Nanobody variants against a RelE/ParE family toxin

The target was a RelE/ParE family toxin from a type II toxin-antitoxin system of Actinomycetes, possibly a single domain of the protein. The site combined a helical surface rich in alanine and leucine with the edge of a strand near the N-terminus.

Target sequence: MYLIVPDTDTTEQIAALPTEVLREFAEILSVLELTPWAGQPQNADNPDGAVRRWTFGPAHAGQLVYLIDDRAREVHLLMVQWFGTLGDQP

Starting nanobody (VHH): ELQLVESGGGLVQAGGSLTVSCAASGFISDVFFMTWSRQAPGKERELVATIKSSGDTHYADTVKGRFTISRDNAKNTLYLQMNSLKPEDTAMYYCARLDLGGYIRHYWGQGTQVTVSG

The two are predicted to dock like this:
């Protein structure tokens, strides 16, 4: 099981997520605790890379980027972004 | 280590009211948000309400105006006040919390049954 490690910036970004997507976000974190390698590689040219990405929310308006530290059994949250209000990816 | 225990469920007539509670036992770290979800037999679990540590709330459309989520930080207890209950509100109600701190931690309760007759 991996521990999920935020920092000050990602904590603020999580706090800014729309309240209605928080349960889906929490479910993604539960998956990362068990199988963090299931996320998409952040760099498609490095598919085995430890920096992974997961989209969430309506119209994939939420994005989570994280780093897997396999030695420490930690997942470090690098970025949590929300781009939409009503699913409005242009 | 941290445990969530729901209580206050029971049988109530349609149009009635009920409050369910979720008490945290064990060591408490910073809390980011808590939720109430429900699951009726043969159906998928449905989000009912969310409250952030800021006090911001969100409700499912099916309960909006009838249910109120609240939190008593001194007692480490989450509440769901349910008014104007309908038979379709019959379900097992689960609380959950996400704690922020050095590590993010998830906690899930075992549920409390609410049955609305009539």
């Amino acid at each position: 099981m991996y521990l999920i490690v935020p920092d000050t910036d990602t904590t603020e970004q999580i706090a800014a997520l729309p309240t209605e997507v928080l349960r889906e976000f929490a479910e993604i974190l539960s998956v990362l605790e068990l199988t963090p390698w299931a996320g998409q590689p952040q760099n498609a040219d490095n598919p085995d890379g430890a920096v992974r990405r997961w989209t969430f929310g309506p119209a994939h308006a939420g994005q989570l980027v994280y780093l897997i530290d396999d030695r420490a059994r930690e997942v470090h949250l690098l970025m949590v972004q929300w781009f939409g209000t009503l699913g409005d990816q242009p | 280590e941290l445990q969530l225990v729901e209580s206050g469920g029971g049988l109530v007539q349609a149009g009635g009211s009920l409050t369910v509670s979720c008490a945290a036992s064990g060591f408490i770290s910073d809390v980011f948000f808590m939720t109430w979800s429900r699951q009726a037999p043969g159906k998928e679990r449905e989000l009912v309400a969310t409250i952030k540590s800021s006090g911001d709330t969100h409700y499912a459309d099916t309960v909006k105006g009838r249910f109120t989520i609240s939190r008593d930080n001194a007692k480490n207890t989450l509440y769901l006040q349910m008014n104007s209950l309908k038979p379709e509100d019959t379900a097992m109600y689960y609380c959950a919390r996400l704690d922020l701190g050095g590590y993010i931690r998830h906690y899930w309760g075992q549920g409390t049954q609410v049955t609305v007759s009539g």

All structures and binding outcomes here were predicted computationally, and none was measured experimentally. Residues were numbered sequentially along each chain, not by an antibody scheme. Each round made one swap in the binder and compared the result with the reference, the best design up to that point.

Round 1 tested F33I in CDR1, which was computed to be unfavorable. Binder F33 had rested against target helix residues L22 and A26, whereas the variant had no reliable modelled placement. A shorter, branched side chain probably covered this nonpolar patch less well.

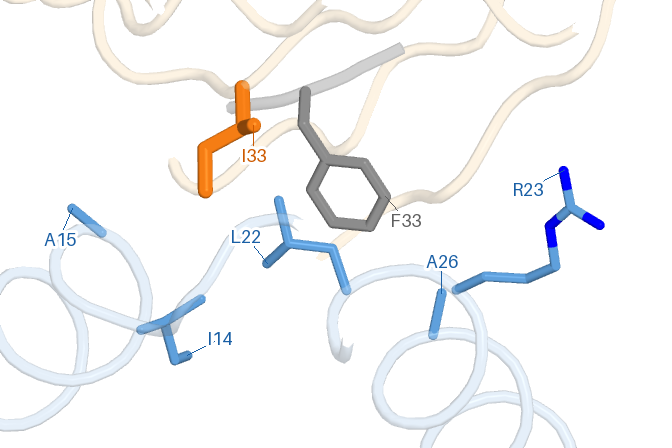
F33I is shown near target L22, R23 and A26, with the old side chain gray, the new one orange and target residues blue. Dashes in these pictures mark polar contacts in a single prediction; the description keeps to bonds found in a majority of the models.

In round 2, the CDR2 swap K52Q was predicted to diminish binding. The lysine had hydrogen-bonded to the backbone of target A15 and L17 and lain against T19 and L22. Glutamine's contacts were uncertain, but a shorter, neutral group may have been less suited to the carbonyls exposed at a helix end.

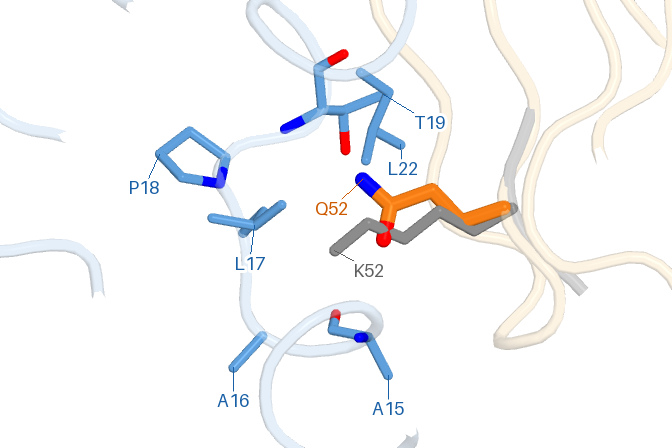
K52Q is overlaid on the reference pose beside target A15, L17, T19 and L22.

T50Y, also in CDR2, gave a poorer predicted binder in round 3. The small threonine had fitted against target T19 and L22. No dependable complex emerged with tyrosine, whose ring may have been too large for that space.

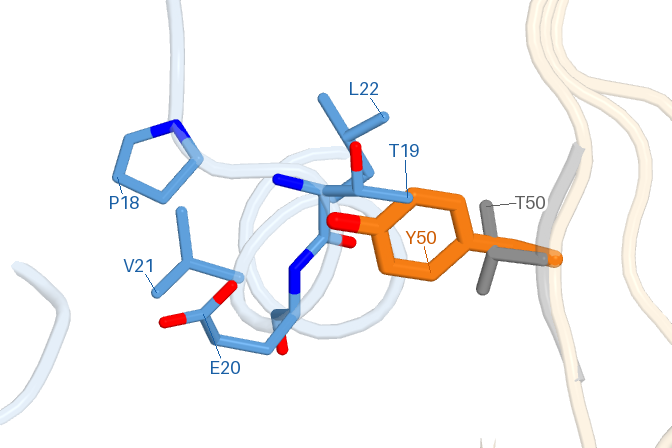
T50Y is overlaid on the reference pose near target T19, E20 and L22.

Round 4 tried F33L, and the swap was computed to be unfavorable. Whether leucine reached target L22 and A26 was unclear. Together with the isoleucine result, this suggested that hydrophobicity alone could not replace the flat phenyl ring.

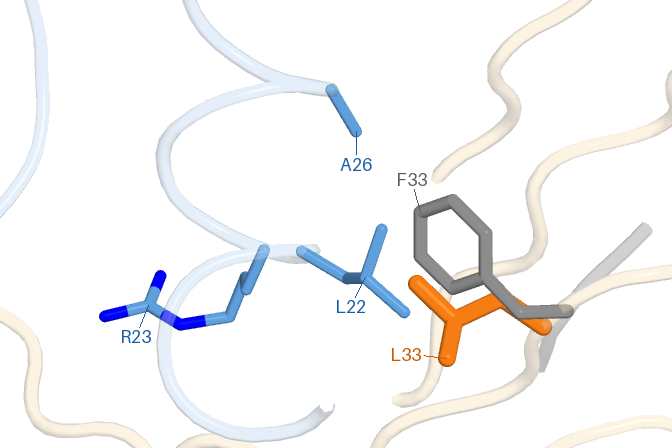
F33L is shown with target L22, R23 and A26.

The CDR3 swap L98N was predicted to diminish binding in round 5. Binder L98 had made a nonpolar contact with target L29, and the variant could not be placed with confidence. An amide was presumably a poor match for that leucine.

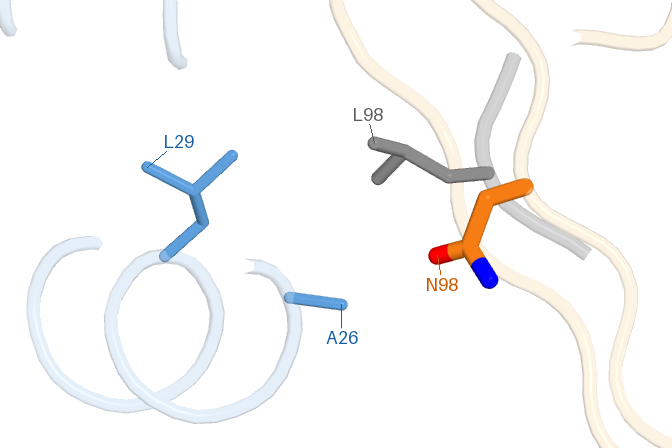
L98N is shown with target A26 and L29.

L98D, in round 6, also made a poorer predicted binder. Its contacts were unresolved, but burying a charge beside target L29 would likely be costly. Both polar replacements pointed to a preference for a hydrophobic side chain here.

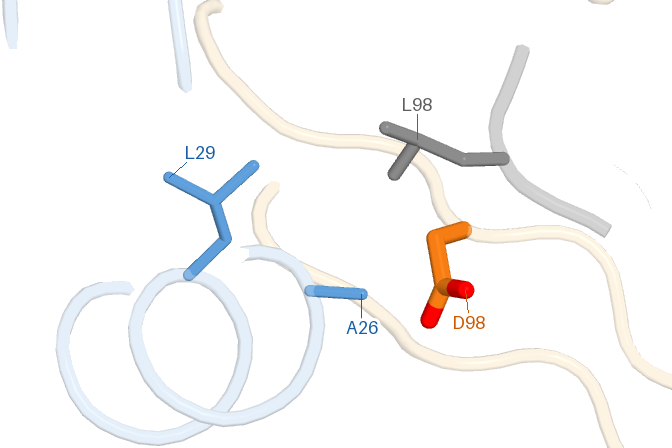
L98D is overlaid on the reference pose beside target A26 and L29.

In round 7, Y103R in CDR3 was computed to be unfavorable. The tyrosine had lain over target strand residues L3 and V5 and hydrogen-bonded to E74. Although arginine could in principle pair with that glutamate, no trustworthy arrangement was found, perhaps because the ring's packing was lost.

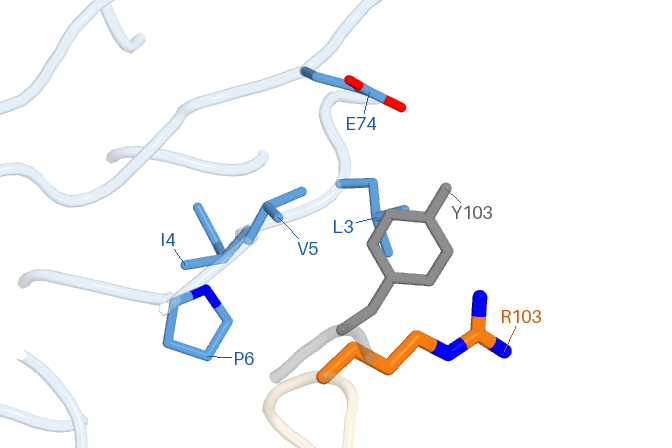
Y103R is shown with target L3, V5 and E74.

Round 8 introduced F33P, which was predicted to diminish binding. The variant's position on the target was uncertain. Proline removed the ring that had covered target L22 and A26 and may also have distorted CDR1.

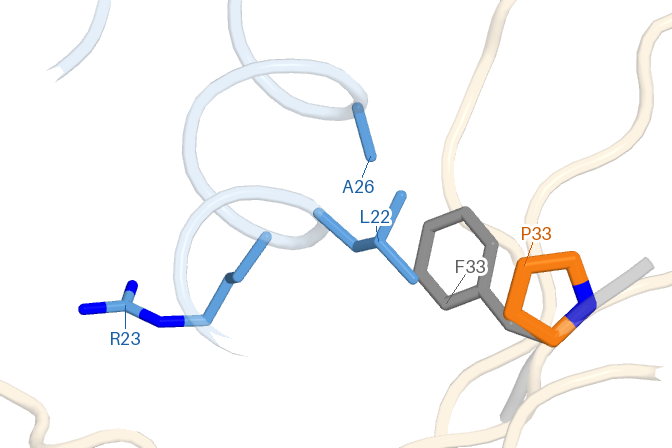
F33P is overlaid on the reference pose near target L22, R23 and A26.

F33Y yielded a poorer predicted binder in round 9. The ring was retained, yet the complex could not be modelled reliably. The patch at target L22 and A26 may have offered neither room nor a partner for the added hydroxyl.

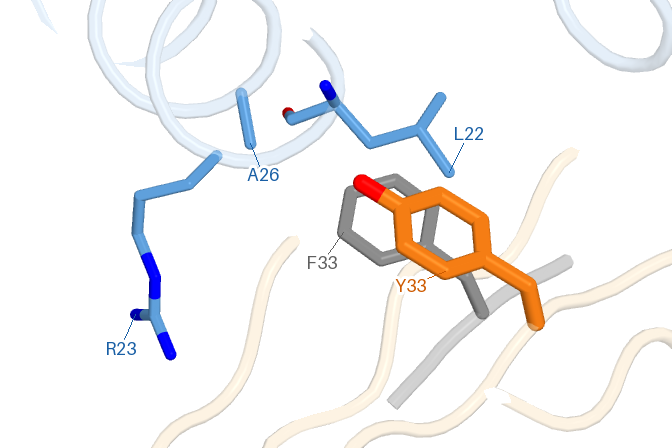
F33Y is shown beside target L22, R23 and A26.

In round 10, Y103F left predicted binding about unchanged and was not kept. Phenylalanine lost the hydrogen bond to target E74 and, instead of packing against L3 and V5, only grazed I4, V5 and P6. The hydroxyl therefore appeared dispensable, though the contacts did not explain why looser packing was tolerated.

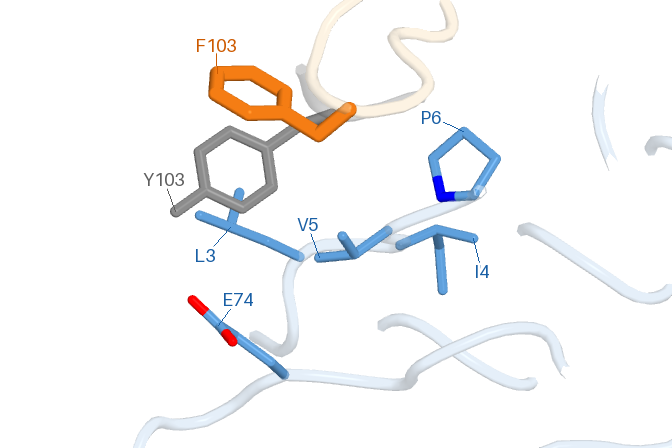
Y103F is shown with target L3, I4, V5, P6 and E74.

The round 11 swap, I104V in CDR3, was computed to be unfavorable. Binder I104 had formed a backbone-to-backbone hydrogen bond with target I4 while its side chain nestled among I4, P6 and L29. The variant's contacts were uncertain, but since valine can make the same backbone bond, its smaller size was the likelier cause.

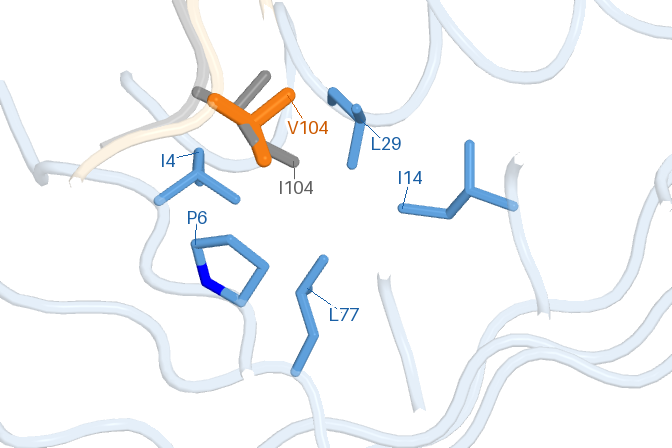
I104V is shown among target I4, P6, I14, L29 and L77.

Y103N was predicted to diminish binding in round 12. Asparagine offered little surface to cover target L3 and V5, and no well-defined complex resulted. With phenylalanine tolerated and arginine disfavored, the position seemed to prefer an aromatic ring.

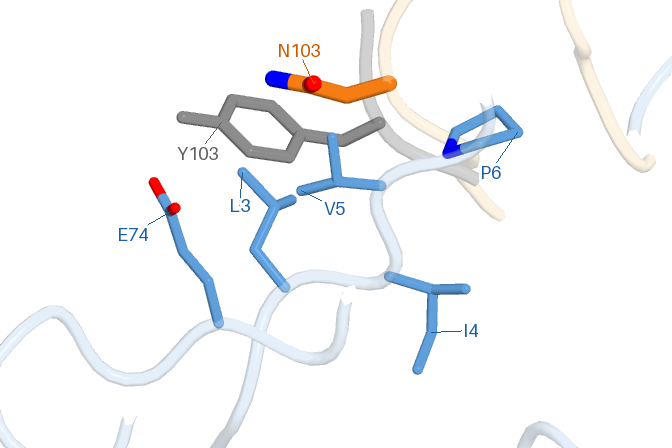
Y103N is shown beside target L3, V5 and E74.

Round 13 tested T57I in CDR2, which gave a better predicted binder and replaced the starting design as the reference. Both threonine and isoleucine only brushed target T19, so direct contacts did not account for the gain. An effect on the loop's own conformation was possible.

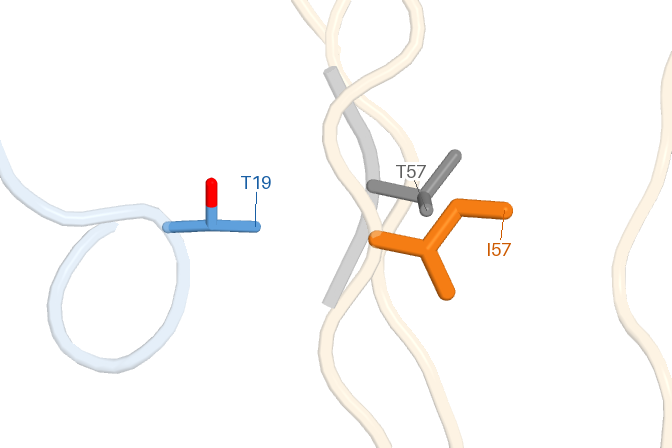
T57I is shown near target T19.

In round 14, the CDR3 swap H106I was predicted to boost binding and was carried forward with T57I. Histidine had touched target A26 and hydrogen-bonded to S30, whereas isoleucine packed against A26 and L29. Binder framework residue W108 also gained contact with A26 and a hydrogen bond to S30. The benefit plausibly came from fuller nonpolar coverage of the helix while the serine kept a partner.

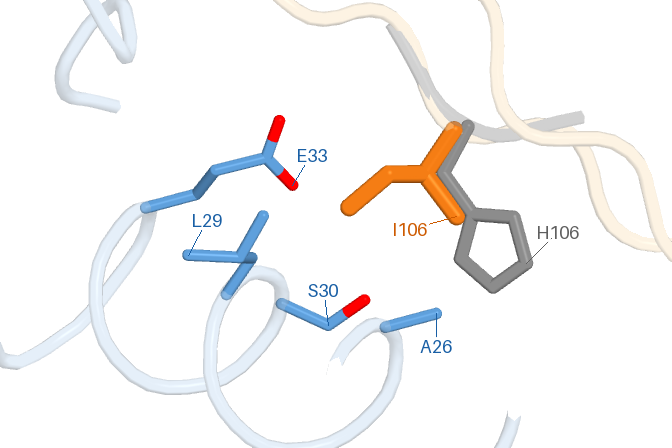
H106I is shown with target A26, L29, S30 and E33.

I28T in CDR1 was computed to be strongly unfavorable against this new reference in round 15. Neither side chain made a persistent contact with the target, so the interface offered no explanation. Isoleucine may have supported the loop carrying binder F32 and F33.

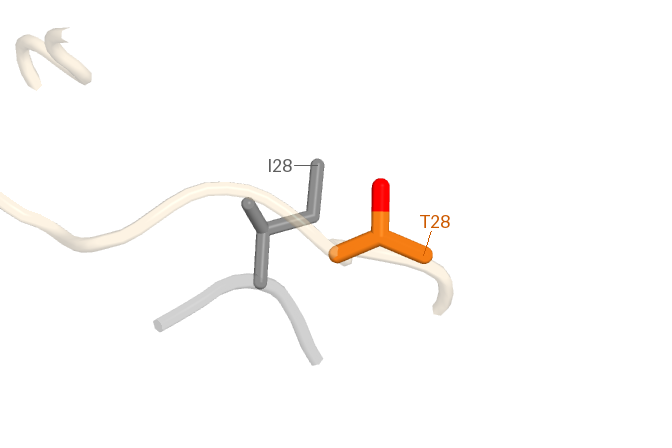
I28T is shown with no target residue close enough to be drawn.

Round 16 tried K52L, which produced a far poorer predicted binder. A leucine side chain could not donate hydrogen bonds to the backbone of target A15 and L17, and the variant lacked a credible placement. As with glutamine, the loss of lysine's reach and charged tip was a likely cause.

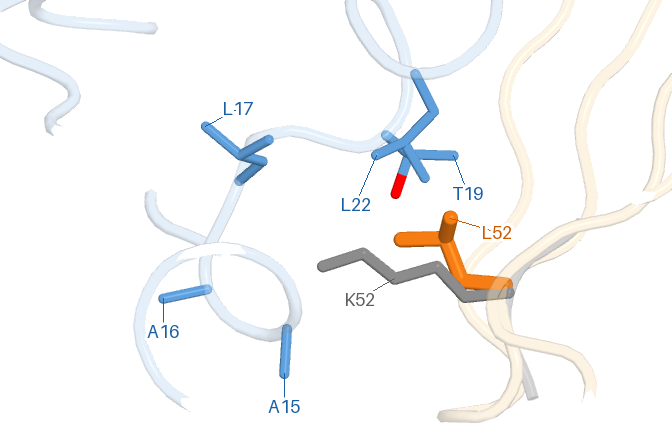
K52L is overlaid on the reference pose beside target A15, L17, T19 and L22.

In round 17, I104P was predicted to diminish binding sharply. Its contacts could not be assigned. Proline lacks a backbone NH and fits strands poorly, so it probably disrupted the pairing with target I4 as well as the packing against P6 and L29.

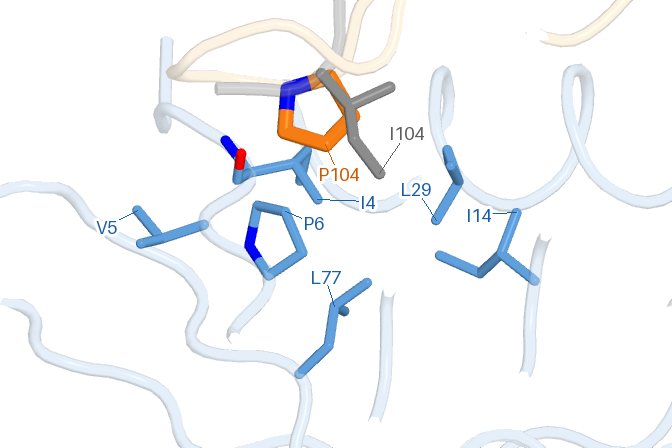
I104P is overlaid on the reference pose near target I4, P6 and L29.

I106Y, in round 18, was computed to be highly unfavorable. Isoleucine had sat against target A26 and L29, while the tyrosine variant gave no convincing complex. The larger ring may have crowded the helix or displaced binder W108.

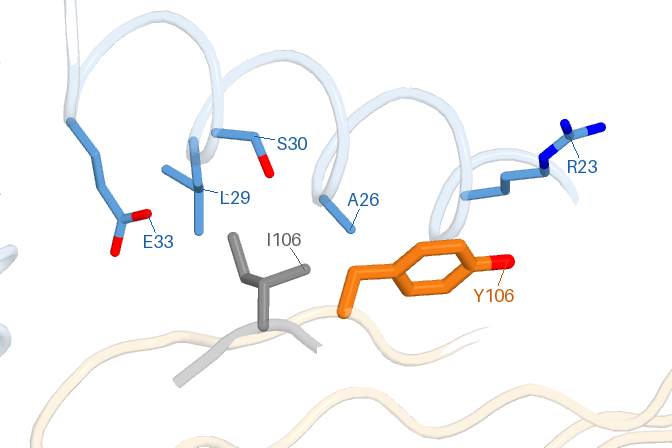
I106Y is shown with target R23, A26, L29, S30 and E33.

The best design overall was T57I/H106I, a far better predicted binder than the start, with an interface modelled at moderate confidence.

Final sequence: ELQLVESGGGLVQAGGSLTVSCAASGFISDVFFMTWSRQAPGKERELVATIKSSGDIHYADTVKGRFTISRDNAKNTLYLQMNSLKPEDTAMYYCARLDLGGYIRIYWGQGTQVTVSG

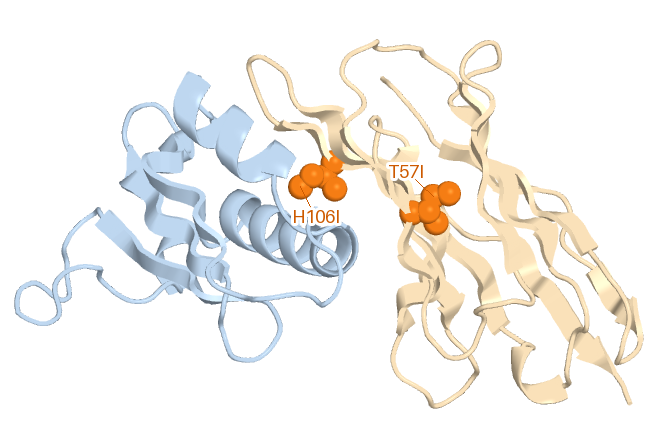
The whole final complex is shown with the target pale blue, the binder pale orange and the T57I/H106I side chains as orange spheres.

Taken together, the predictions favored closely fitted hydrophobic side chains along the target helix bearing L22, A26 and L29: phenylalanine at binder position 33, leucine at 98 and isoleucine at 106, with binder W108 hydrogen-bonding to target S30. At the target's strand edge, they favored an aromatic ring at binder position 103 and isoleucine at 104, its backbone paired with target I4. Lysine was preferred at binder position 52, where it reached the backbone of target A15 and L17, and threonine was preferred to tyrosine at 50. Isoleucine outperformed threonine at binder positions 28 and 57 despite little or no target contact. Binder F32, L47, H58 and L100 also lined the interface but were not varied.

The changes to avoid, according to the predictions, were polar groups at binder position 98, bulky rings at 50 and 106, neutral replacements at 52, loss of the ring at 103, and proline at 33 or 104. Even the conservative swaps F33Y and I104V were computed to be unfavorable, suggesting that this surface called for a close match in shape as well as nonpolar character.